The target is a tetratricopeptide repeat protein from Streptococcus.

Target sequence: MVAYFSEDQLKLSVNNYEQGFLRFKLKRYDDAIGYLKMSLEQAQKTDDLIAQACAYRGLGETYLAMETQDLAKIHLTTALALFVEAGDDLGAEEVKLLIQE

Starting binder: MSERERRLEAIEAWLREQFRPPREELKREAEREGLDPADFGVDWGELSPQLKALARRILRRLERAQ

Folding the sequences together gives this model.
């Protein structure tokens, strides 16, 4: 039951991330934040570290574009820790570069 | 190019095709909202960071199965 529920949440998380990413690319940052927050909430109901890391990264990138540096740094630092824990070295390196921006 | 890099590119190409129809639907949805994606220079063939991370996870699983 928990695994089935978690998988449904993972599918929702992935879809909401992709919706948020599109809005981010269109520079609709408020809309992107809404979708990415939903993606994060759903990913946090799962054990999938990559989905969680991606949602945090997406929020961090969007806050950078909005020039909200403190929020961006908090979210990107969390994403970095999750990519490291998941063993995704390239994901971690990409986030490190965003932090140094 | 290393064999690992070739495998990753193949997985990325496969994911791009699996998500092409959903991305076309998202593009049409944006157009219905009055947004012209061409005005923003969006590369619709670009994989999101999430899909790239998914490709890497798939590759790691294939490598462990060997």
């Amino acid at each position: 039951m928990v695994a089935y529920f978690s998988e449904d949440q993972l599918k929702l998380s992935v879809n909401n991330y992709e919706q948020g990413f599109l809005r981010f690319k269109l520079k609709r940052y408020d809309d992107a934040i809404g979708y990415l927050k939903m993606s994060l909430e759903q990913a946090q109901k799962t054990d999938d570290l990559i989905a969680q890391a991606c949602a945090y990264r997406g929020l961090g990138e969007t806050y950078l574009a909005m020039e909200t540096q403190d929020l961006a740094k908090i979210h990107l630092t969390t994403a970095l820790a999750l990519f490291v824990e998941a063993g995704d070295d390239l994901g971690a390196e990409e986030v490190k570069l965003l932090i140094q921006e | 190019m290393s064999e690992r890099e070739r495998r990753l590119e193949a997985i990325e190409a496969w994911l791009r095709e699996q998500f092409r129809p959903p991305r076309e639907e998202l593009k049409r949805e944006a157009e219905r909202e009055g947004l012209d994606p061409a005005d923003f220079g969006v590369d619709w063939g670009e994989l999101s960071p999430q899909l790239k991370a998914l490709a890497r996870r798939i590759l790691r699983r294939l490598e462990r199965a060997q």

The structures here are computer models, so read every effect on binding as a prediction rather than a measurement.

A30V together with R56Y weakens predicted binding. In the starting binder, Ala30 in helix 1 only grazes target Leu26, while Arg56 in helix 2 forms a salt bridge with target Asp88 and rests against Leu90. The mutant cannot be placed reliably on the target, so its contacts are unknown. Tyrosine cannot supply the positive charge for that bridge, which is a plausible cost, but the valine may contribute too. Neither mutation is kept.

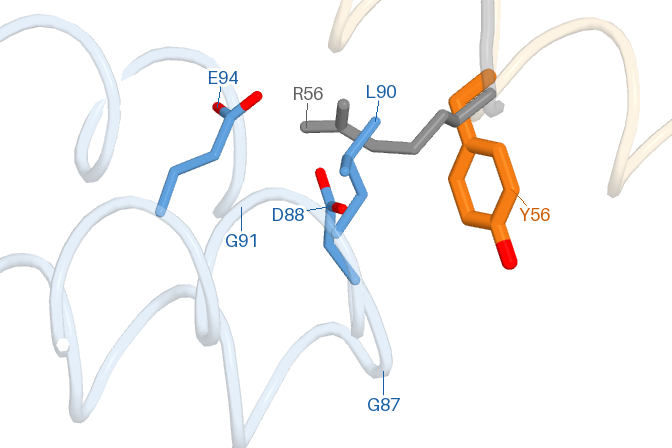
R56Y near target Asp88 and Leu90, with the old side chain in gray, the new one in orange and target residues in blue. The close-ups each come from a single predicted structure, whose polar contacts are dashed; a bond that most other predictions lack is treated as absent in the text.

What S48V produces in the starting design is much weaker predicted binding. Ser48, in the binder's loop just before helix 2, hydrogen-bonds to target Glu18 and touches Phe21. There is no trustworthy model of the valine complex, but a branched, nonpolar side chain cannot make that hydrogen bond and probably sits poorly beside a carboxylate. The serine stays.

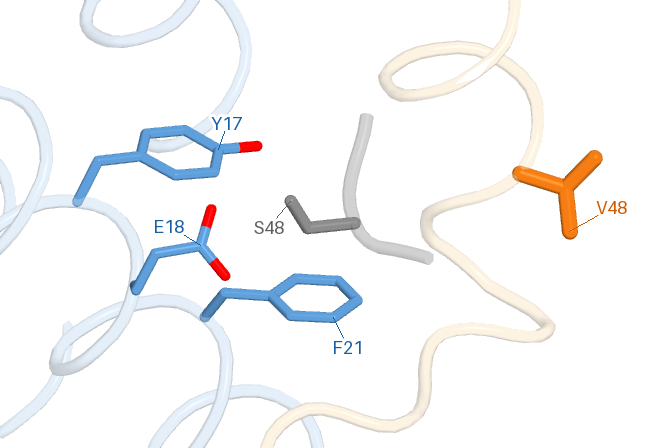
S48V laid onto the earlier design's pose, beside target Tyr17, Glu18 and Phe21.

When L35R and R60Q are introduced into the starting design, predicted binding holds steady. In the binder's loop, Leu35 lies against target Arg28, and arginine there brings two positive charges together. In helix 2, Arg60 only skims the target around Asp88, and Gln60 finds no lasting partner. The binder also shifts, bringing its Phe19 against target Asn15 and its Arg57 against target Ile50, which may offset the repulsion. The pair is not carried forward.

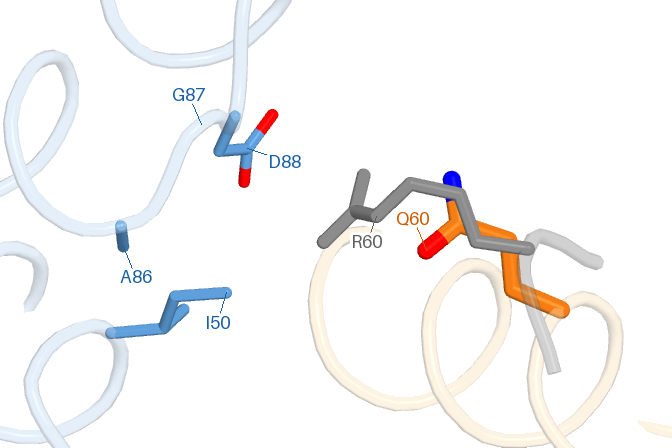
R60Q with target Ile50, Ala86, Gly87 and Asp88.

R56K weakens modeled binding. Lysine keeps the positive charge that binder Arg56 offers target Asp88, yet the mutant has no dependable placement on the target. Charge alone therefore seems insufficient: arginine's longer reach and flat guanidinium group may be what lets it pair with Asp88 while also covering target Leu90. The starting design remains the best so far.

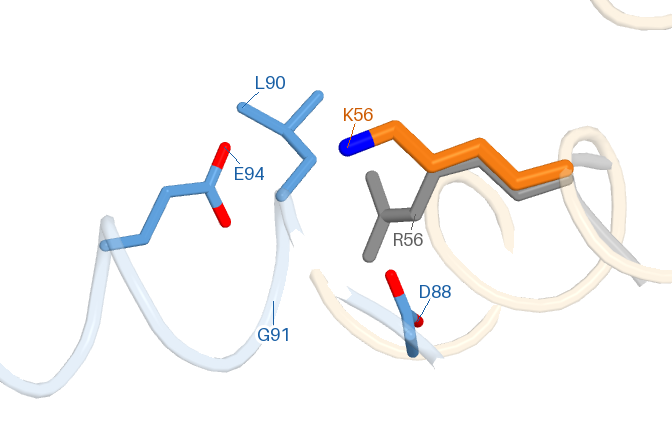
R56K laid onto the earlier design's pose, near target Asp88, Leu90 and Glu94.

What R57Q produces is tighter predicted binding. Binder Arg57, in helix 2, forms a salt bridge with target Asp48, whereas the glutamine settles against target Ile50. Elsewhere, binder Phe19 picks up target Asn15 and binder Leu26 leaves target Gln19. Salt bridges can be worth little once the cost of shedding water and fixing a long side chain is paid, which may explain why a shorter, neutral residue does better. This becomes the best design so far.

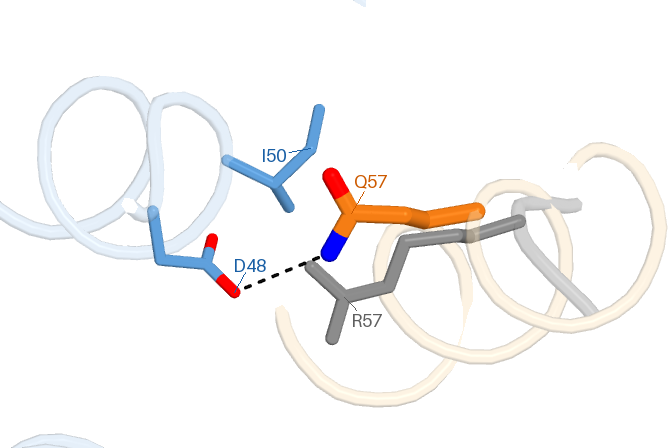
R57Q with target Asp48 and Ile50.

When E29R and L35F are added to the best design so far, computed binding stays about level. Binder Glu29, in helix 1, has a salt bridge to target Arg23, and the mutation replaces it with neighboring positive charges. In the loop, Phe35 makes fuller contact with target Arg28 than the leucine does. A loss and a gain could be canceling, or neither may matter much. Both are dropped.

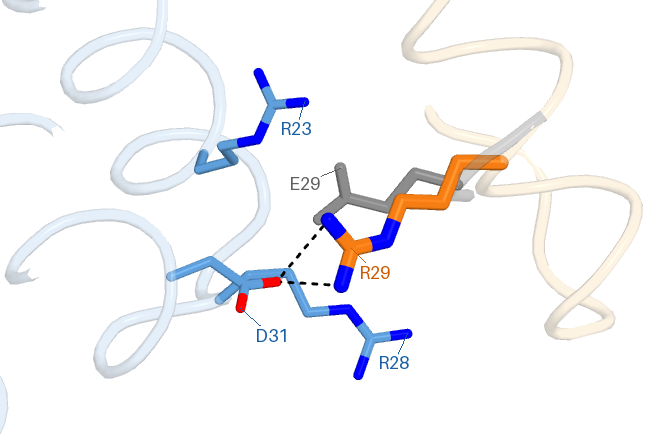
E29R with target Arg23, Arg28 and Asp31.

P22I combined with L26Q improves predicted binding. Both sit in binder helix 1. Pro22 touches target Gln19, while Ile22 only brushes target Asn15. Binder Leu26 lies against target Leu22 and Leu26; the glutamine keeps the Leu22 contact and hydrogen-bonds to target Gln19. Salt bridges also appear from binder Arg23 to target Glu18 and from binder Glu33 to target Arg23. Removing a proline may steady the helix, and an amide suits this partly polar surface, but the two effects cannot be separated. Both mutations are kept.

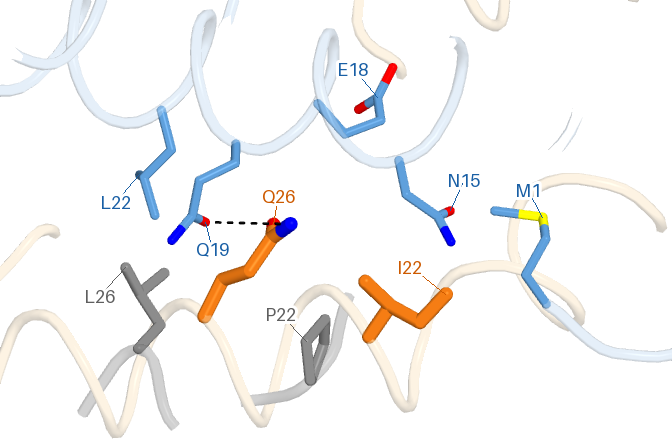
L26Q and P22I, with the old binder laid onto the new pose, near target Asn15, Glu18, Gln19 and Leu22.

What Q50F produces is essentially unaltered binding in the model. Binder Gln50, early in helix 2, sits among target Val14, Tyr17 and Cys54, hydrogen-bonding to the Val14 backbone and to Glu18. Phenylalanine gives up both bonds but fills the same pocket and reaches target Ala51. The added nonpolar contact seems roughly to repay the lost polar ones. Gln50 is retained.

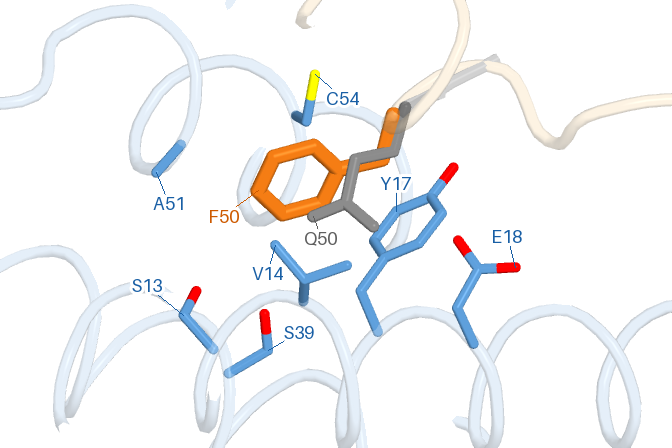
Q50F among target Val14, Tyr17, Glu18, Ala51 and Cys54.

When R23P and Q50M go into the best design so far, predicted binding declines. Binder Arg23 loses its salt bridge to target Glu18, and the proline, which makes no consistent target contact, may also distort helix 1. Met50 touches the same target residues as phenylalanine does and likewise lacks glutamine's hydrogen bonds. That resemblance makes the proline the likelier culprit, though it is not tested alone. Neither is kept.

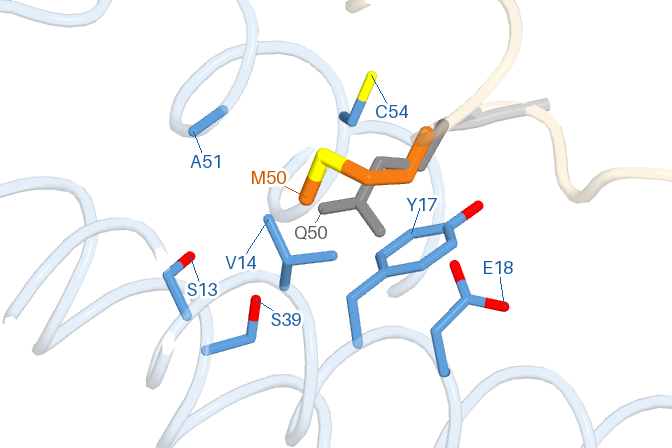
Q50M among target Val14, Tyr17, Glu18, Ala51 and Cys54.

E33K with P49N sharply weakens predicted binding. Binder Glu33, in helix 1, bridges to target Arg23 and Arg28, although it also lies near target Asp31. Binder Pro49 begins helix 2 and nestles against target Phe21 and Arg57. The mutant yields no reliable complex to inspect. Lysine would face two arginines, and asparagine would give up proline's rigid, nonpolar ring, so either could do the damage. Both are discarded.

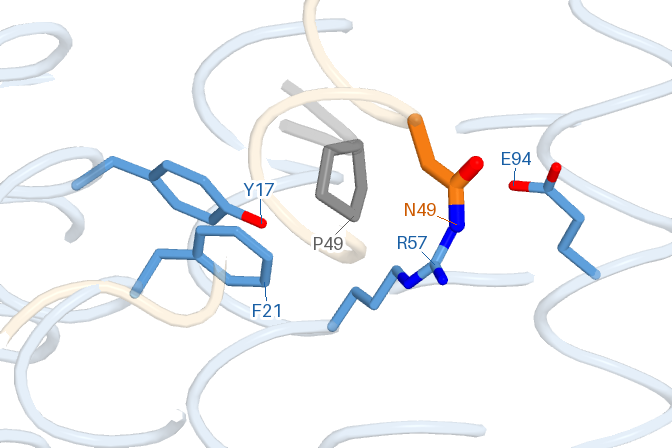
P49N laid onto the earlier design's pose, near target Tyr17, Phe21 and Arg57.

What L51N and R60H produce together is weaker computed binding. Both are in binder helix 2. Leu51 lies against target Glu18, and asparagine turns that contact into a hydrogen bond. Arg60 touches target Asp88 in the best design so far, while histidine has no steady partner. The new hydrogen bond may not repay the loss of leucine's nonpolar bulk, or the lost Asp88 contact may matter. The pair is set aside.

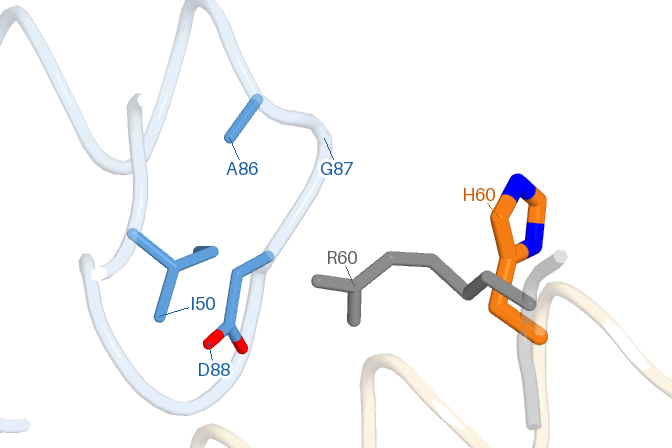
R60H with target Ile50, Ala86, Gly87 and Asp88.

When A30L and Q50Y are introduced, predicted binding improves greatly. In binder helix 1, Ala30 hardly reaches target Leu26, whereas Leu30 makes a hydrophobic contact with target Leu22. Tyr50 gives up glutamine's hydrogen bonds, fits against target Val14, Tyr17, Ala51 and Cys54, and hydrogen-bonds to Ser13. Binder Gln26 also gains a bond to the backbone of target Glu18, while binder Glu33 loses its bridge to target Arg23. Since phenylalanine at position 50 makes little difference, the gain probably comes from tyrosine's hydroxyl, the new leucine, or both. This is now the best design so far.

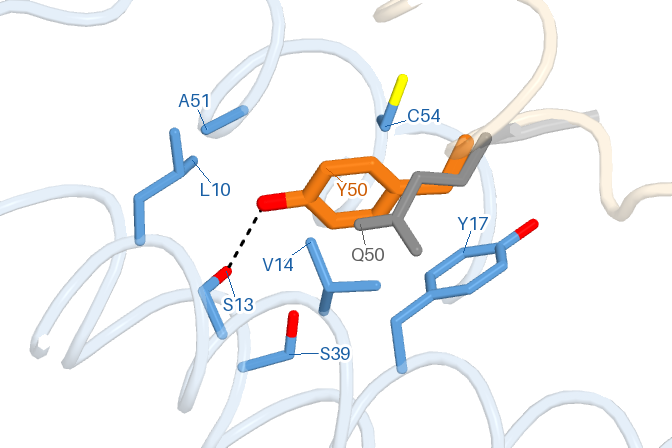
Q50Y among target Ser13, Val14, Tyr17, Ala51 and Cys54.

L30Q plus V42Y weakens modeled binding. Binder Gln30 still touches target Leu22, but offers a polar amide to a hydrophobic side chain. In the binder's loop, Val42 contacts target Lys25, and tyrosine extends to Phe21 and Leu22 as well. However, the backbone of binder Gly41 loses its hydrogen bond to Lys25. A poorer match at position 30 or a displaced loop could outweigh the wider contact. Leu30 and Val42 stay.

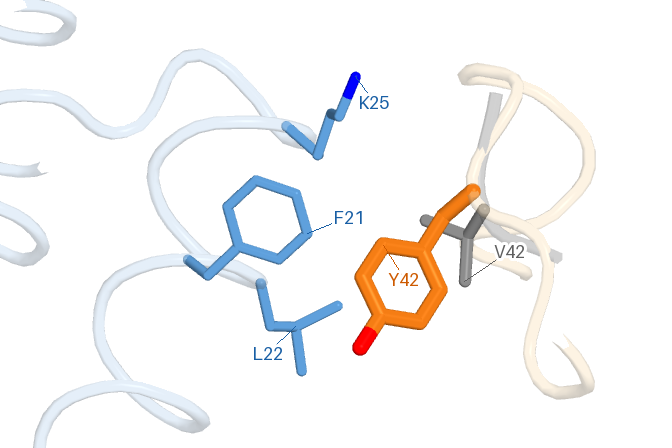
V42Y with target Phe21, Leu22 and Lys25.

What L35Q and Y50D produce is far weaker predicted binding. Gln35 gives the binder's loop a hydrogen bond to target Arg28, which leucine only grazes. Asp50 still touches target Tyr17 and Cys54, but loses Ser13, Val14 and Ala51 and puts a negative charge near Glu18. Binder Gln26 also loses its hydrogen bonds to the target. An underfilled pocket with charge repulsion is the most plausible cause, though the mutations are not separated. Neither is carried forward.

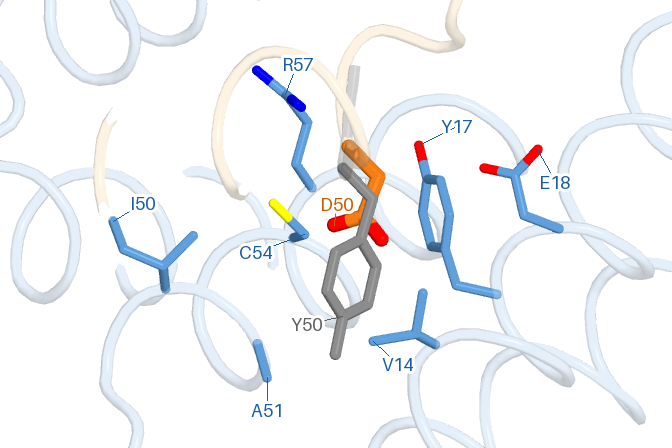
Y50D among target Val14, Tyr17, Glu18, Ala51 and Cys54.

When S48P is introduced into the best design so far, computed binding declines. Proline stays in contact with target Glu18 and Phe21 but cannot donate serine's hydrogen bond to Glu18, and the binder's loop rearranges its hold on target Lys25. Valine and proline both lack the hydroxyl and both fare worse, which suggests that this bond matters, though loop shape may matter too. Ser48 is kept.

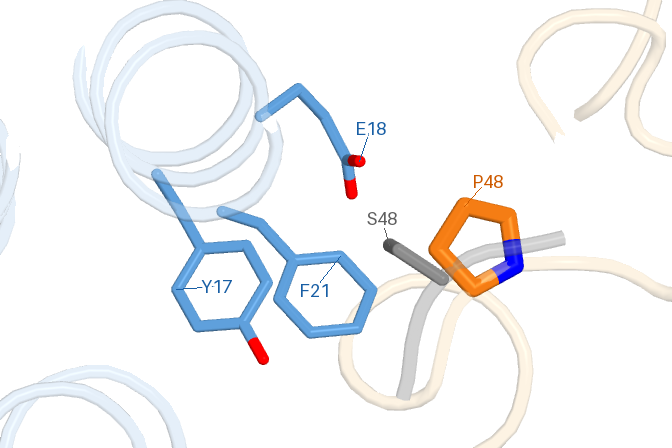
S48P beside target Tyr17, Glu18 and Phe21.

E29R on its own has no appreciable effect on predicted binding. Again the binder's salt bridge to target Arg23 gives way to neighboring positive charges, this time without Phe35 to compensate. The bridge seems to contribute little, perhaps because these flexible side chains can move apart and be screened by water. Glu29 stays.

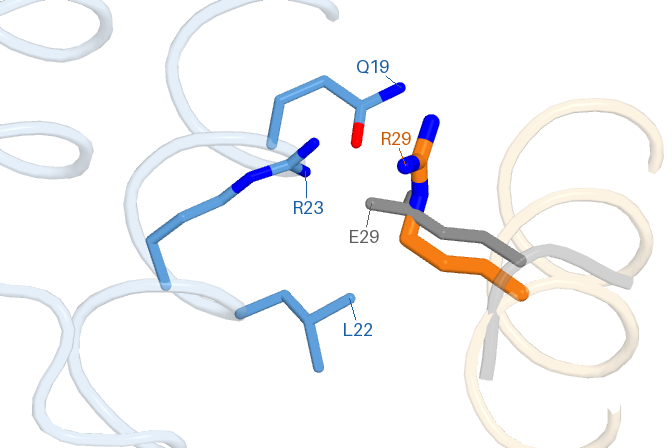
E29R with target Gln19, Leu22 and Arg23.

What L35Y and F40Y produce is much weaker modeled binding. Both are in the binder's loop. Tyr35 leans on target Arg28 more fully than leucine does. Phe40 touches target Lys25 and Leu26, but Tyr40 keeps only Leu26. Binder Gly41 loses its backbone bond to Lys25, and binder Phe19 and Ile22 come away from target Asn15. The loop may be unable to fit the larger side chains without moving, although the contacts do not fully explain so large a drop. Both are rejected.

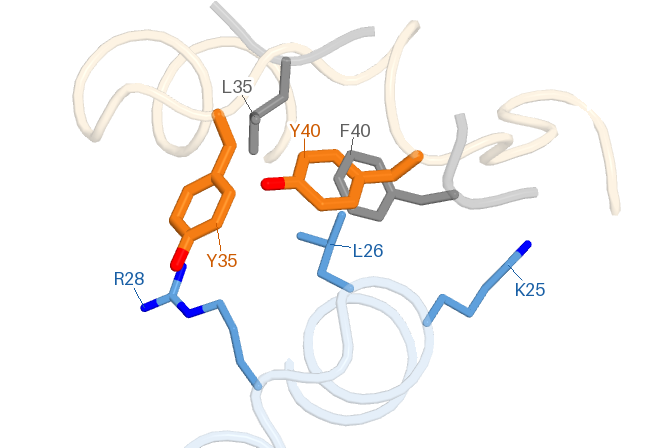
F40Y and L35Y with target Lys25, Leu26 and Arg28.

When I22L is introduced, predicted binding holds steady. Binder Ile22, in helix 1, touches target Asn15 and Gln19. Leucine keeps both and adds target Glu18, while binder Phe19 loses its contact with Asn15. These similarly sized aliphatic residues appear interchangeable here, and the isoleucine is retained.

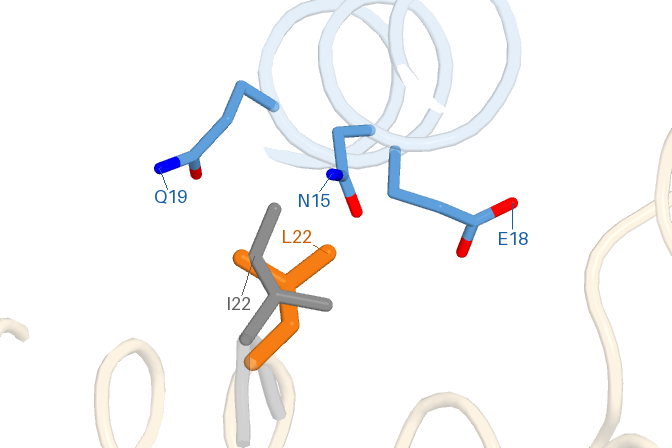
I22L with target Asn15, Glu18 and Gln19.

The best design overall carries P22I, L26Q, A30L, Q50Y and R57Q. It is predicted to bind far better than the starting binder, and its interface is modeled with confidence.

Final binder: MSERERRLEAIEAWLREQFRPIREEQKRELEREGLDPADFGVDWGELSPYLKALARQILRRLERAQ

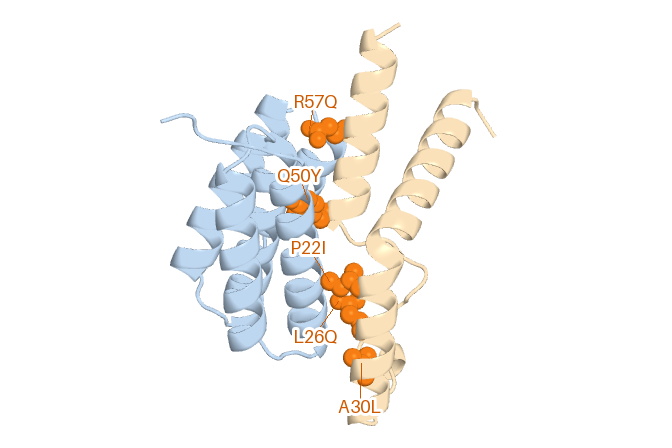
The final complex, with the target in pale blue, the binder in pale orange and side chains that differ from the start as orange spheres.

For this target, the predictions favor filling the pocket lined by its Ser13, Val14, Tyr17, Ala51 and Cys54 from binder position 50. The best design uses tyrosine, which offers both a ring and a hydrogen bond, alongside a leucine at binder position 30 against target Leu22. Those two share credit for the largest gain. Helix 1 also does better with an aliphatic residue at 22 paired with glutamine at 26, which bonds to target Gln19 and the Glu18 backbone.

Around target Glu18 and Phe21, the models favor keeping binder Arg23 for its charge, Ser48 for its small hydrogen-bonding side chain, and Pro49 and Leu51 for nonpolar contact. Farther along helix 2, they prefer arginine over lysine at 56, facing target Asp88 and Leu90, and glutamine over arginine at 57, beside target Asp48 and Ile50. The binder's Phe40, Gly41 and Val42 are best left holding target Lys25, with an acidic residue at binder position 33 near target Arg28.

The clearest things to avoid, on these predictions, are valine or proline at binder position 48 and lysine at 56. Aspartate at 50, proline at 23, lysine at 33, asparagine at 49 or 51, and tyrosines in the loop are also suspect, though each appears only alongside another mutation. Binder position 29 tolerates even a charge reversal, so a salt bridge in a model is not necessarily one the design depends on.